# Fitting a minibinder to Thermovirga sigma 28

The binder covers a surface of helices and loops on the RNA polymerase sigma 28 subunit (FliA/WhiG subfamily) from Thermovirga. Leucines lie beside acidic side chains, with an aromatic loop and a lysine-rich helix nearby. The 85-residue minibinder meets this surface mainly through its first helix.

Target sequence: MTSPGSKNKELTLSKEDIFFVKSIAKSLISPHSPDFDDLVQEGSIAFLRALATYDENKASFRTYASRCVKNAMLDYLRKKTRLNMRELAETWEYYPLKEPDDILDLKIELEALKEKLTDTERKALDAVLLCGSIKNASSHLNWHPKKLENAITRVKKKAQRA

Starting binder sequence: SHPKILLALFWPGLIDALKDFEKSGNKKKAKKIKEALKKKPAKTPQEAVKIVKAVLDDDDDDDDDDTKEFIKKVTKEMEAVNPLQ

The predicted pose of the binder on its target:
């Protein structure tokens, strides 16, 4: 891992620095998430800022950098989740959890749940969340309503165990 | 646990049931439920069902078959997302 005692003003990260940033990203979302590469990019920018701003008279660099990277990643996820869930909230009547932190928690929970789902179950979940209605979701997918109902039942059972 | 995903999985079923209840001729009751859910944001499916039951129990009308069936549907939706821990 690059330290403040090295040439820390360089604009490139070592392989060890990238591994450090990726390890923090993996603690937040799946490496298979479409957001993963963008998250690593945000964390890398935060790591470079940590190199530039580190005060040796305080915490260790590793502790400081970890906080900086994680905070930047959480901020990125909160902003991105708010934009996507804003569209969902406009579709969902009276849905109560609209605060940025609630939306971020939901996004993280959804990514974790999707790891346990089959492809059919993921399609069903995405359609229900998009439509805000189980009935409309079957029409959206052009599925028989029973197929959607069965898939969502399996999704709910998996969510209960998590 | 995953309290926010459980609420998100519950909500579409609640809305579908509420729309069916409204179409069956229960527009006044459905409107009261919508207003109560707006006034006190439910944080869990259990809270949402409690609000629904309180509105319908507080209403000074008889419990007809449509109202009983609606409560049964919403309670079943809540039970389908109760945490197992």
């Amino acid at each position: 891992m690059t330290s403040p005692g090295s040439k820390n003003k360089e604009l490139t990260l070592s392989k060890e620095d990238i591994f450090f940033v990726k390890s923090i990203a993996k603690s937040l979302i799946s490496p298979h998430s479409p957001d993963f590469d963008d998250l690593v990019q945000e964390g890398s920018i935060a790591f470079l800022r940590a190199l530039a701003t580190y005060d040796e008279n305080k915490a260790s660099f590793r502790t400081y950098a970890s906080r900086c990277v994680k905070n930047a990643m959480l901020d990125y996820l909160r902003k991105k989740t708010r934009l996507n869930m804003r569209e969902l909230a406009e579709t969902w009547e009276y849905y109560p959890l609209k605060e940025p932190d609630d939306i971020l928690d939901l996004k993280i929970e959804l990514e974790a749940l999707k790891e346990k789902l089959t492809d059919t179950e993921r399609k069903a979940l995405d359609a229900v969340l998009l439509c805000g209605s189980i009935k409309n979701a079957s029409s959206h997918l052009n599925w028989h309503p029973k197929k959607l109902e069965n898939a969502i039942t399996r999704v709910k059972k998996k969510a209960q165990r998590a | 646990s995953h309290p926010k995903i459980l609420l998100a999985l519950f909500w579409p079923g609640l809305i579908d049931a509420l729309k069916d209840f409204e179409k069956s001729g229960n527009k006044k009751k459905a409107k009261k439920i919508k207003e109560a859910l707006k006034k006190k944001p439910a944080k869990t499916p259990q809270e949402a069902v409690k609000i629904v039951k309180a509105v319908l129990d507080d209403d000074d009308d008889d419990d007809d078959d449509d109202t009983k069936e609606f409560i049964k549907k919403v309670t079943k939706e809540m039970e389908a997302v109760n945490p197992l821990q």

All structures and effects on binding are computed rather than measured, with each outcome reflecting a model's assessment of the predicted interface. Each variant is compared with the reference, the best design so far. Target residues are labelled as such; all others belong to the binder.

## 1. I15N

What does I15N, in helix 1, do to the starting design?

Result: The change is a predicted gain. Isoleucine has no steady partner, whereas asparagine hydrogen-bonds to target Y94 and the backbone of target G132, probably putting an idle position to use. L18 and L37 also come against target Y94. This variant becomes the reference.

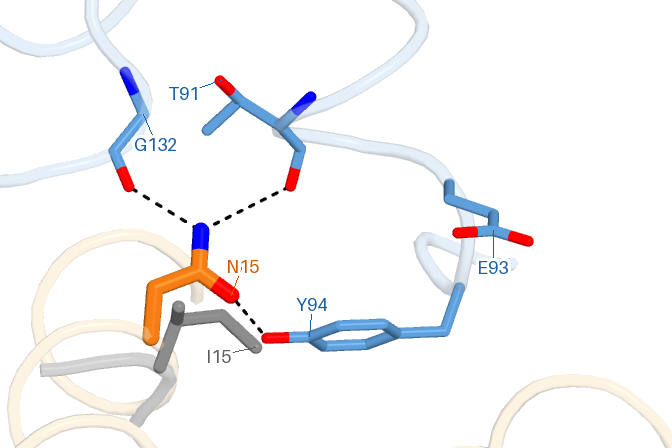
I15N near target T91, E93, Y94 and G132, with the old side chain gray, the new one orange and target residues blue. In every panel, a dashed line is a polar contact in that particular model; only those that persist from model to model count as bonds in the text.

## 2. H2E, K4E and L37Y

How do H2E in the opening loop, K4E in helix 1 and L37Y in helix 2 fare together?

Result: They bring a large predicted loss. The variant cannot be placed reliably, so its contacts are unknown. In the reference, H2 touches target E109, K4 forms salt bridges with target D102 and D105, and L37 meets target Y94. Repulsion between acids is plausible, though no change is isolated.

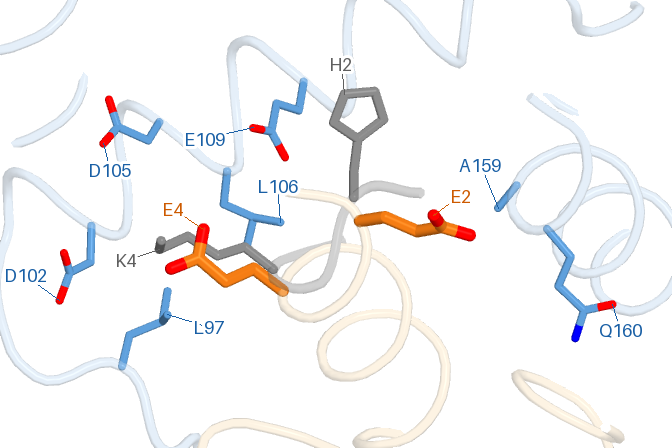
K4E and H2E with target residues including D102, D105 and E109.

## 3. W11N

What follows from W11N in helix 1?

Result: It is expected to reduce affinity. Tryptophan lies against target W92, Y94, Y95 and P96, while asparagine reaches only target Y94. P12 also loses target W92. With the neighbouring sequence unchanged, the smaller side chain seems to leave this loop less well covered.

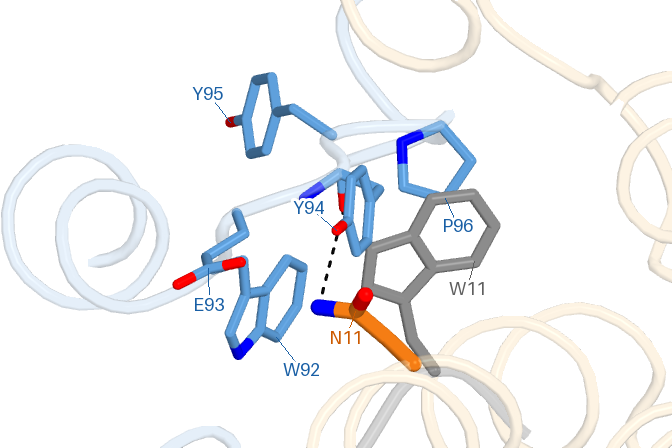
W11N beside the target stretch from W92 to P96.

## 4. L18A, V81F and L84W

What happens when L18A in helix 1 joins V81F in helix 4 and L84W in the tail?

Result: The combination is predicted to be strongly deleterious. A18 only grazes target Y94, F81 trades target K156 for a faint touch on target Q160, and W84 loses leucine's contact with that glutamine. The hydrogen bond from N15 to target Y94 also disappears. Any of these losses could contribute.

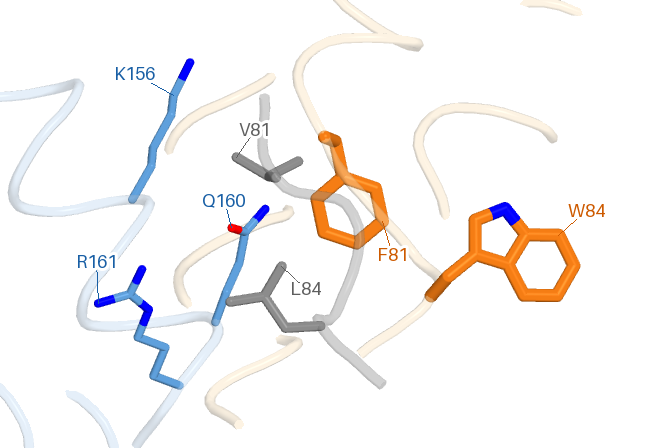
V81F and L84W with target K156, Q160 and R161.

## 5. K4R

How does the design respond to K4R in helix 1?

Result: The change is predicted to be neutral, and lysine stays. Arginine keeps the salt bridge to target D105 and exchanges target D102 for target E109. Although I5 loses some contacts, either positive side chain appears to suit this acidic patch.

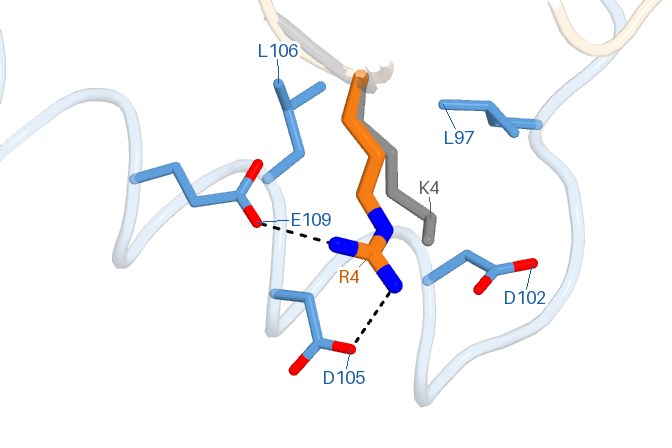
K4R among target L97, D102, D105, L106 and E109.

## 6. D16Y

What is the effect of D16Y in helix 1?

Result: Affinity is expected to fall sharply. Aspartate hydrogen-bonds to target S133 and the backbone of target I134 and K135. Tyrosine instead rests against target I134 and E149, the binder shifts, and K4 loses its salt bridge to target D105. A compact carboxylate probably accepts backbone hydrogen bonds in a way the bulky ring cannot.

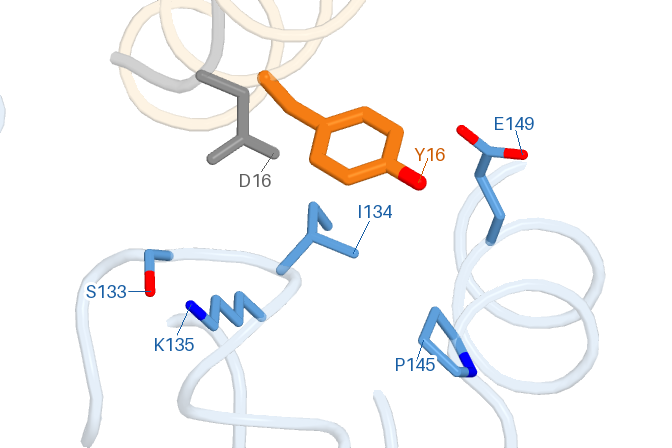
D16Y with target S133, I134, K135, P145 and E149.

## 7. L14M

Where does L14M, in helix 1, leave the design?

Result: Predicted affinity is about the same, and leucine is retained. It only brushes target Y94, and methionine has no lasting contact, suggesting a peripheral position. N15, L18 and L37 lose interactions with target Y94 at no evident cost.

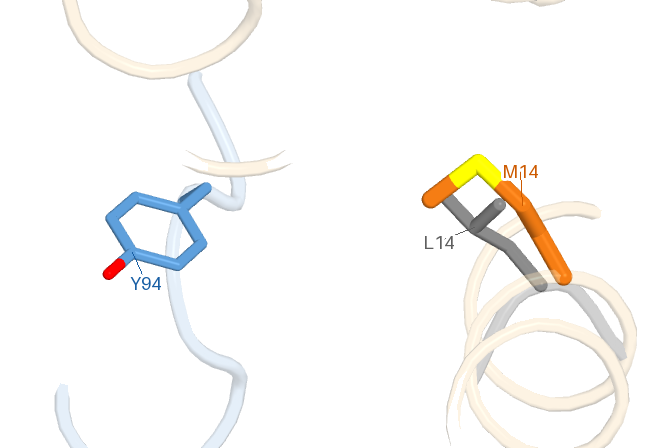
L14M near target Y94.

## 8. N15D, A42N and L84K

What comes of combining N15D in helix 1 with the loop changes A42N and L84K?

Result: A large predicted loss follows. D15 still hydrogen-bonds to target Y94 and touches target W92, but loses the backbone of target G132, perhaps because aspartate lacks asparagine's donor group. Position 42 remains marginal, and K84 gives up target Q160. The cost cannot be assigned to one change.

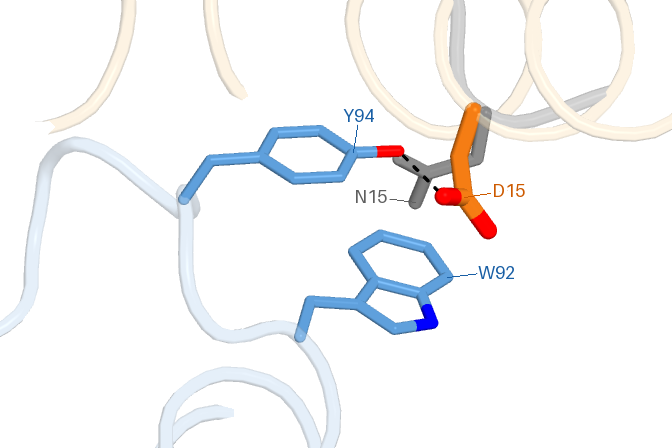
N15D with target W92 and Y94, the old binder superimposed on the new pose.

## 9. H2R, W11N and N15T

How does a variant with H2R in the opening loop and W11N and N15T in helix 1 compare?

Result: It is expected to reduce affinity greatly. R2 leaves target E109 and approaches the like charge of target K116. N11 touches only target W92, and T15 bonds to target Y94 but not target G132. Repulsion and a looser hold on the loops may both contribute.

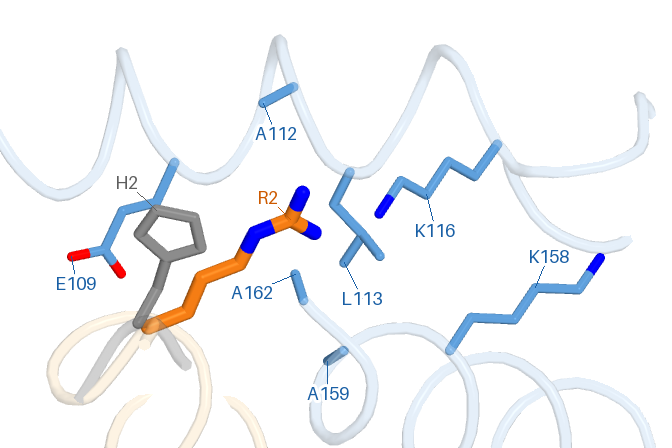
H2R with target residues including E109, L113, K116 and A162.

## 10. A8Y

What does A8Y do in helix 1?

Result: This change is predicted to be highly deleterious. Alanine touches target L106, and tyrosine adds target W92, Y95 and L129. However, I5 loses target L106 and L9 loses target V155. The ring may crowd the interface, so extra contacts need not mean a better fit.

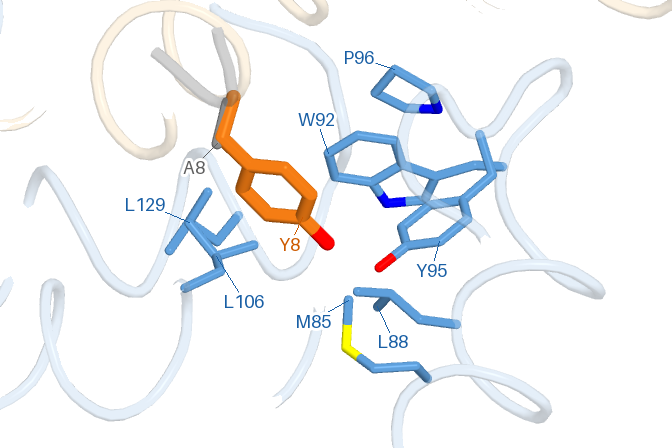
A8Y with target residues including W92, Y95, L106 and L129.

## 11. V81H

How does V81H, in helix 4, fare?

Result: The predicted loss is large. Histidine keeps valine's contact with target K156 and adds a hydrogen bond to it. Elsewhere, K4 loses its salt bridge to target D105 and I5 leaves target L106, suggesting that a larger side chain here disturbs the binder's seating.

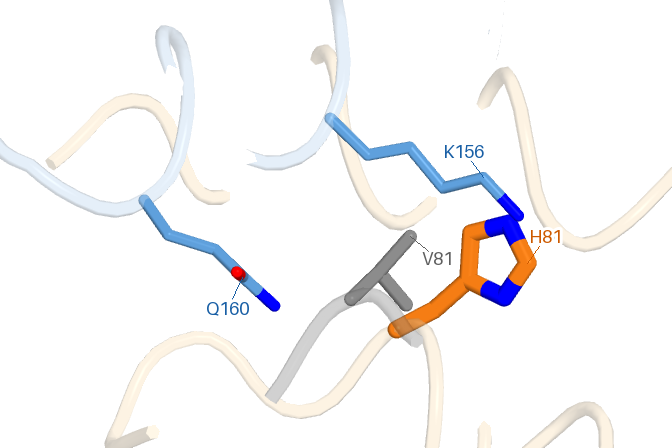
V81H beside target K156 and Q160.

## 12. V81I

What about V81I at the same position?

Result: It is expected to reduce affinity substantially. Isoleucine still meets target K156 and gains a backbone hydrogen bond to target Q160, while N82 loses its own and L9 leaves target V155. Space may be tight, but these contacts do not readily explain so large an effect.

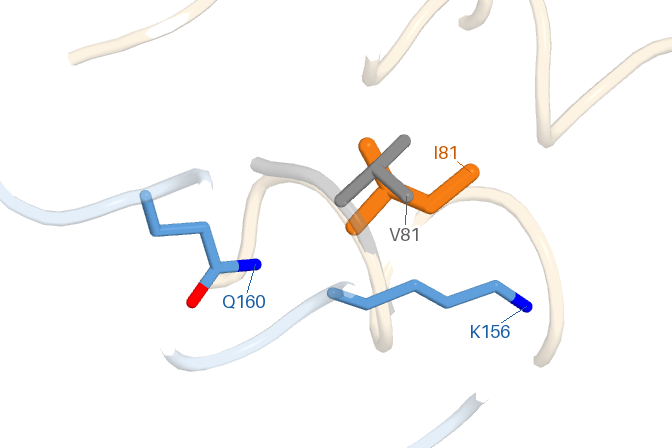
V81I beside target K156 and Q160.

## 13. W11N, P12A and G13A

What happens when helix 1 takes W11N, P12A and G13A together?

Result: The set is predicted to be beneficial and becomes the reference, retaining I15N. The local contacts do not explain the gain. N11 keeps only target Y94 and P96, A12 keeps target G132 and S133 but loses target W92 and V128, and position 13 still skims target I134.

Alanine favors helices more than proline or glycine does, so a steadier helix is a plausible cause. Since W11N alone is a predicted loss, one or both alanines probably offset it or alter its setting.

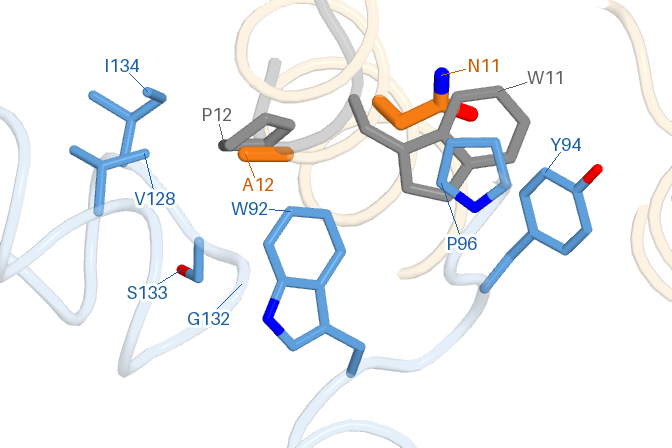
P12A and W11N with target residues including W92, Y94, P96, G132 and S133.

## 14. K38R

How does K38R, in helix 2, compare with the new reference?

Result: No real change in affinity is expected, so K38 stays. Lysine grazes target Y94 and K98, whereas arginine leans on target Y94 and forms a salt bridge with target E93 and a hydrogen bond to its backbone. Competition from water may limit the value of these bonds.

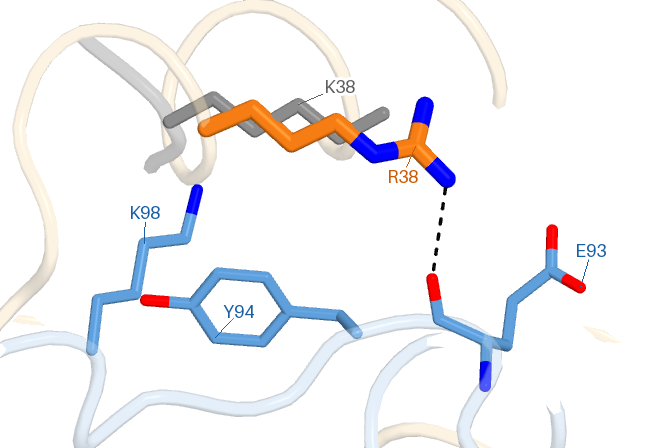
K38R with target E93, Y94 and K98.

## 15. A80E

What is the outcome of A80E in helix 4?

Result: It is predicted to be neutral and is not carried forward. Glutamate keeps the backbone hydrogen bond to target Q160 and adds a salt bridge to target K156. That lysine already pairs with E77 in the reference, which may leave little for another acid to add.

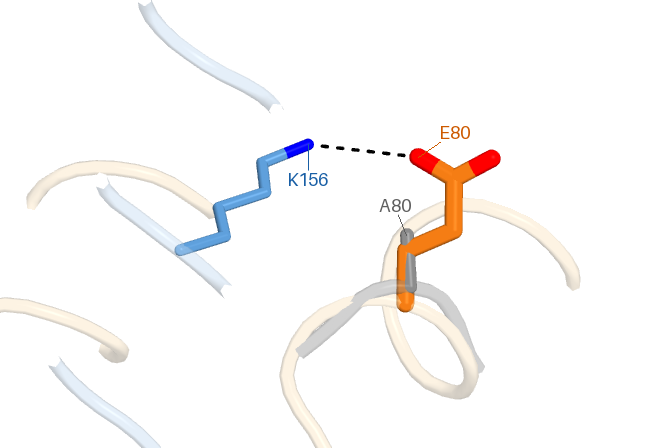
A80E beside target K156.

## 16. I5M, L6I and L7E

What do I5M, L6I and L7E do together in helix 1?

Result: They amount to a large predicted loss. M5 extends its reach to target L106, L125 and L129, but I6 loses target K156, and E7 leaves target P96 for a glancing contact with target Y95. A charge at a formerly nonpolar contact may be costly, though the other changes could matter as much.

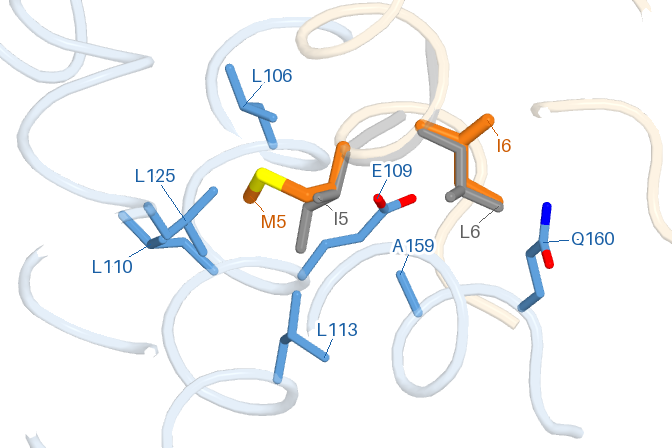
I5M and L6I with target residues including L106, L110, L113, L125, A159 and Q160.

## 17. K4Y, I5F and L7N

How does the design respond to K4Y, I5F and L7N in helix 1?

Result: The variant is predicted to be deleterious. Y4 touches target P100 and L106 but forfeits the salt bridges to target D102 and D105. F5 adds target L106 and L129 while losing its backbone hydrogen bond to target E109, and N7 moves from target P96 to target L97. Lost charge pairing is a likely contributor, though it is not isolated.

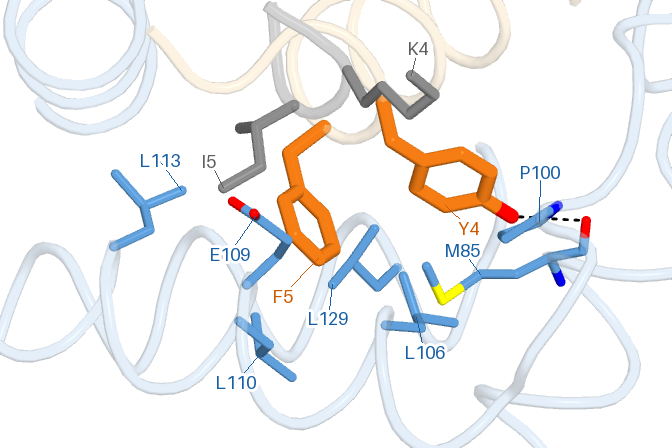
K4Y and I5F with target residues including P100, L106, E109, L113 and L129.

## The best design and what the target wants

The best design overall is variant 13, which carries W11N, P12A, G13A and I15N. Its interface is modelled with confidence, and its changes are expected to enhance affinity over the start.

Final binder sequence: SHPKILLALFNAALNDALKDFEKSGNKKKAKKIKEALKKKPAKTPQEAVKIVKAVLDDDDDDDDDDTKEFIKKVTKEMEAVNPLQ

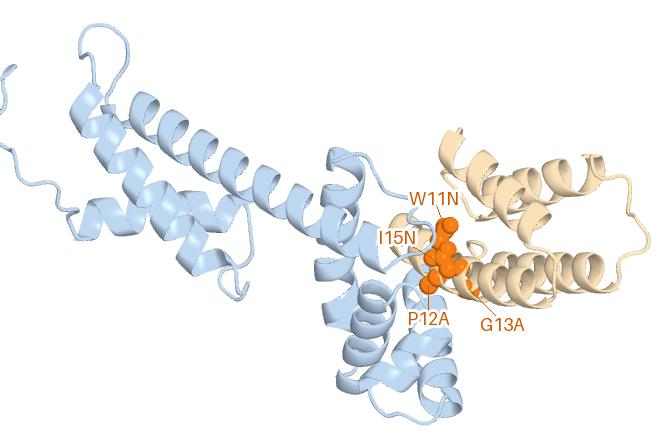
The final complex, with the target pale blue, the binder pale orange and side chains that differ from the start as orange spheres.

The predictions favor an interface carried by helix 1, with polar anchors flanking a nonpolar stretch. Position 4 suits lysine or arginine, facing target D102, D105 and E109. Asparagine at 15 and aspartate at 16 supply hydrogen bonds to target Y94 and the target segment from G132 to K135.

Between these anchors, I5, L6, L7 and L9 provide nonpolar contact, and position 8 does much better with alanine than tyrosine. Asparagine at 11 is favored only in the variant that also has alanines at 12 and 13. In helix 4, valine at 81 fares better against target K156 than histidine or isoleucine.

The predictions argue against added bulk at 8, 16 and 81. Less certainly, because the evidence comes from combined changes, they disfavor acids at 2, 4 and 7 and replacements for N15. Extra salt bridges from 38 or 80 bring no predicted gain, so a new contact is best judged by what happens to the whole interface.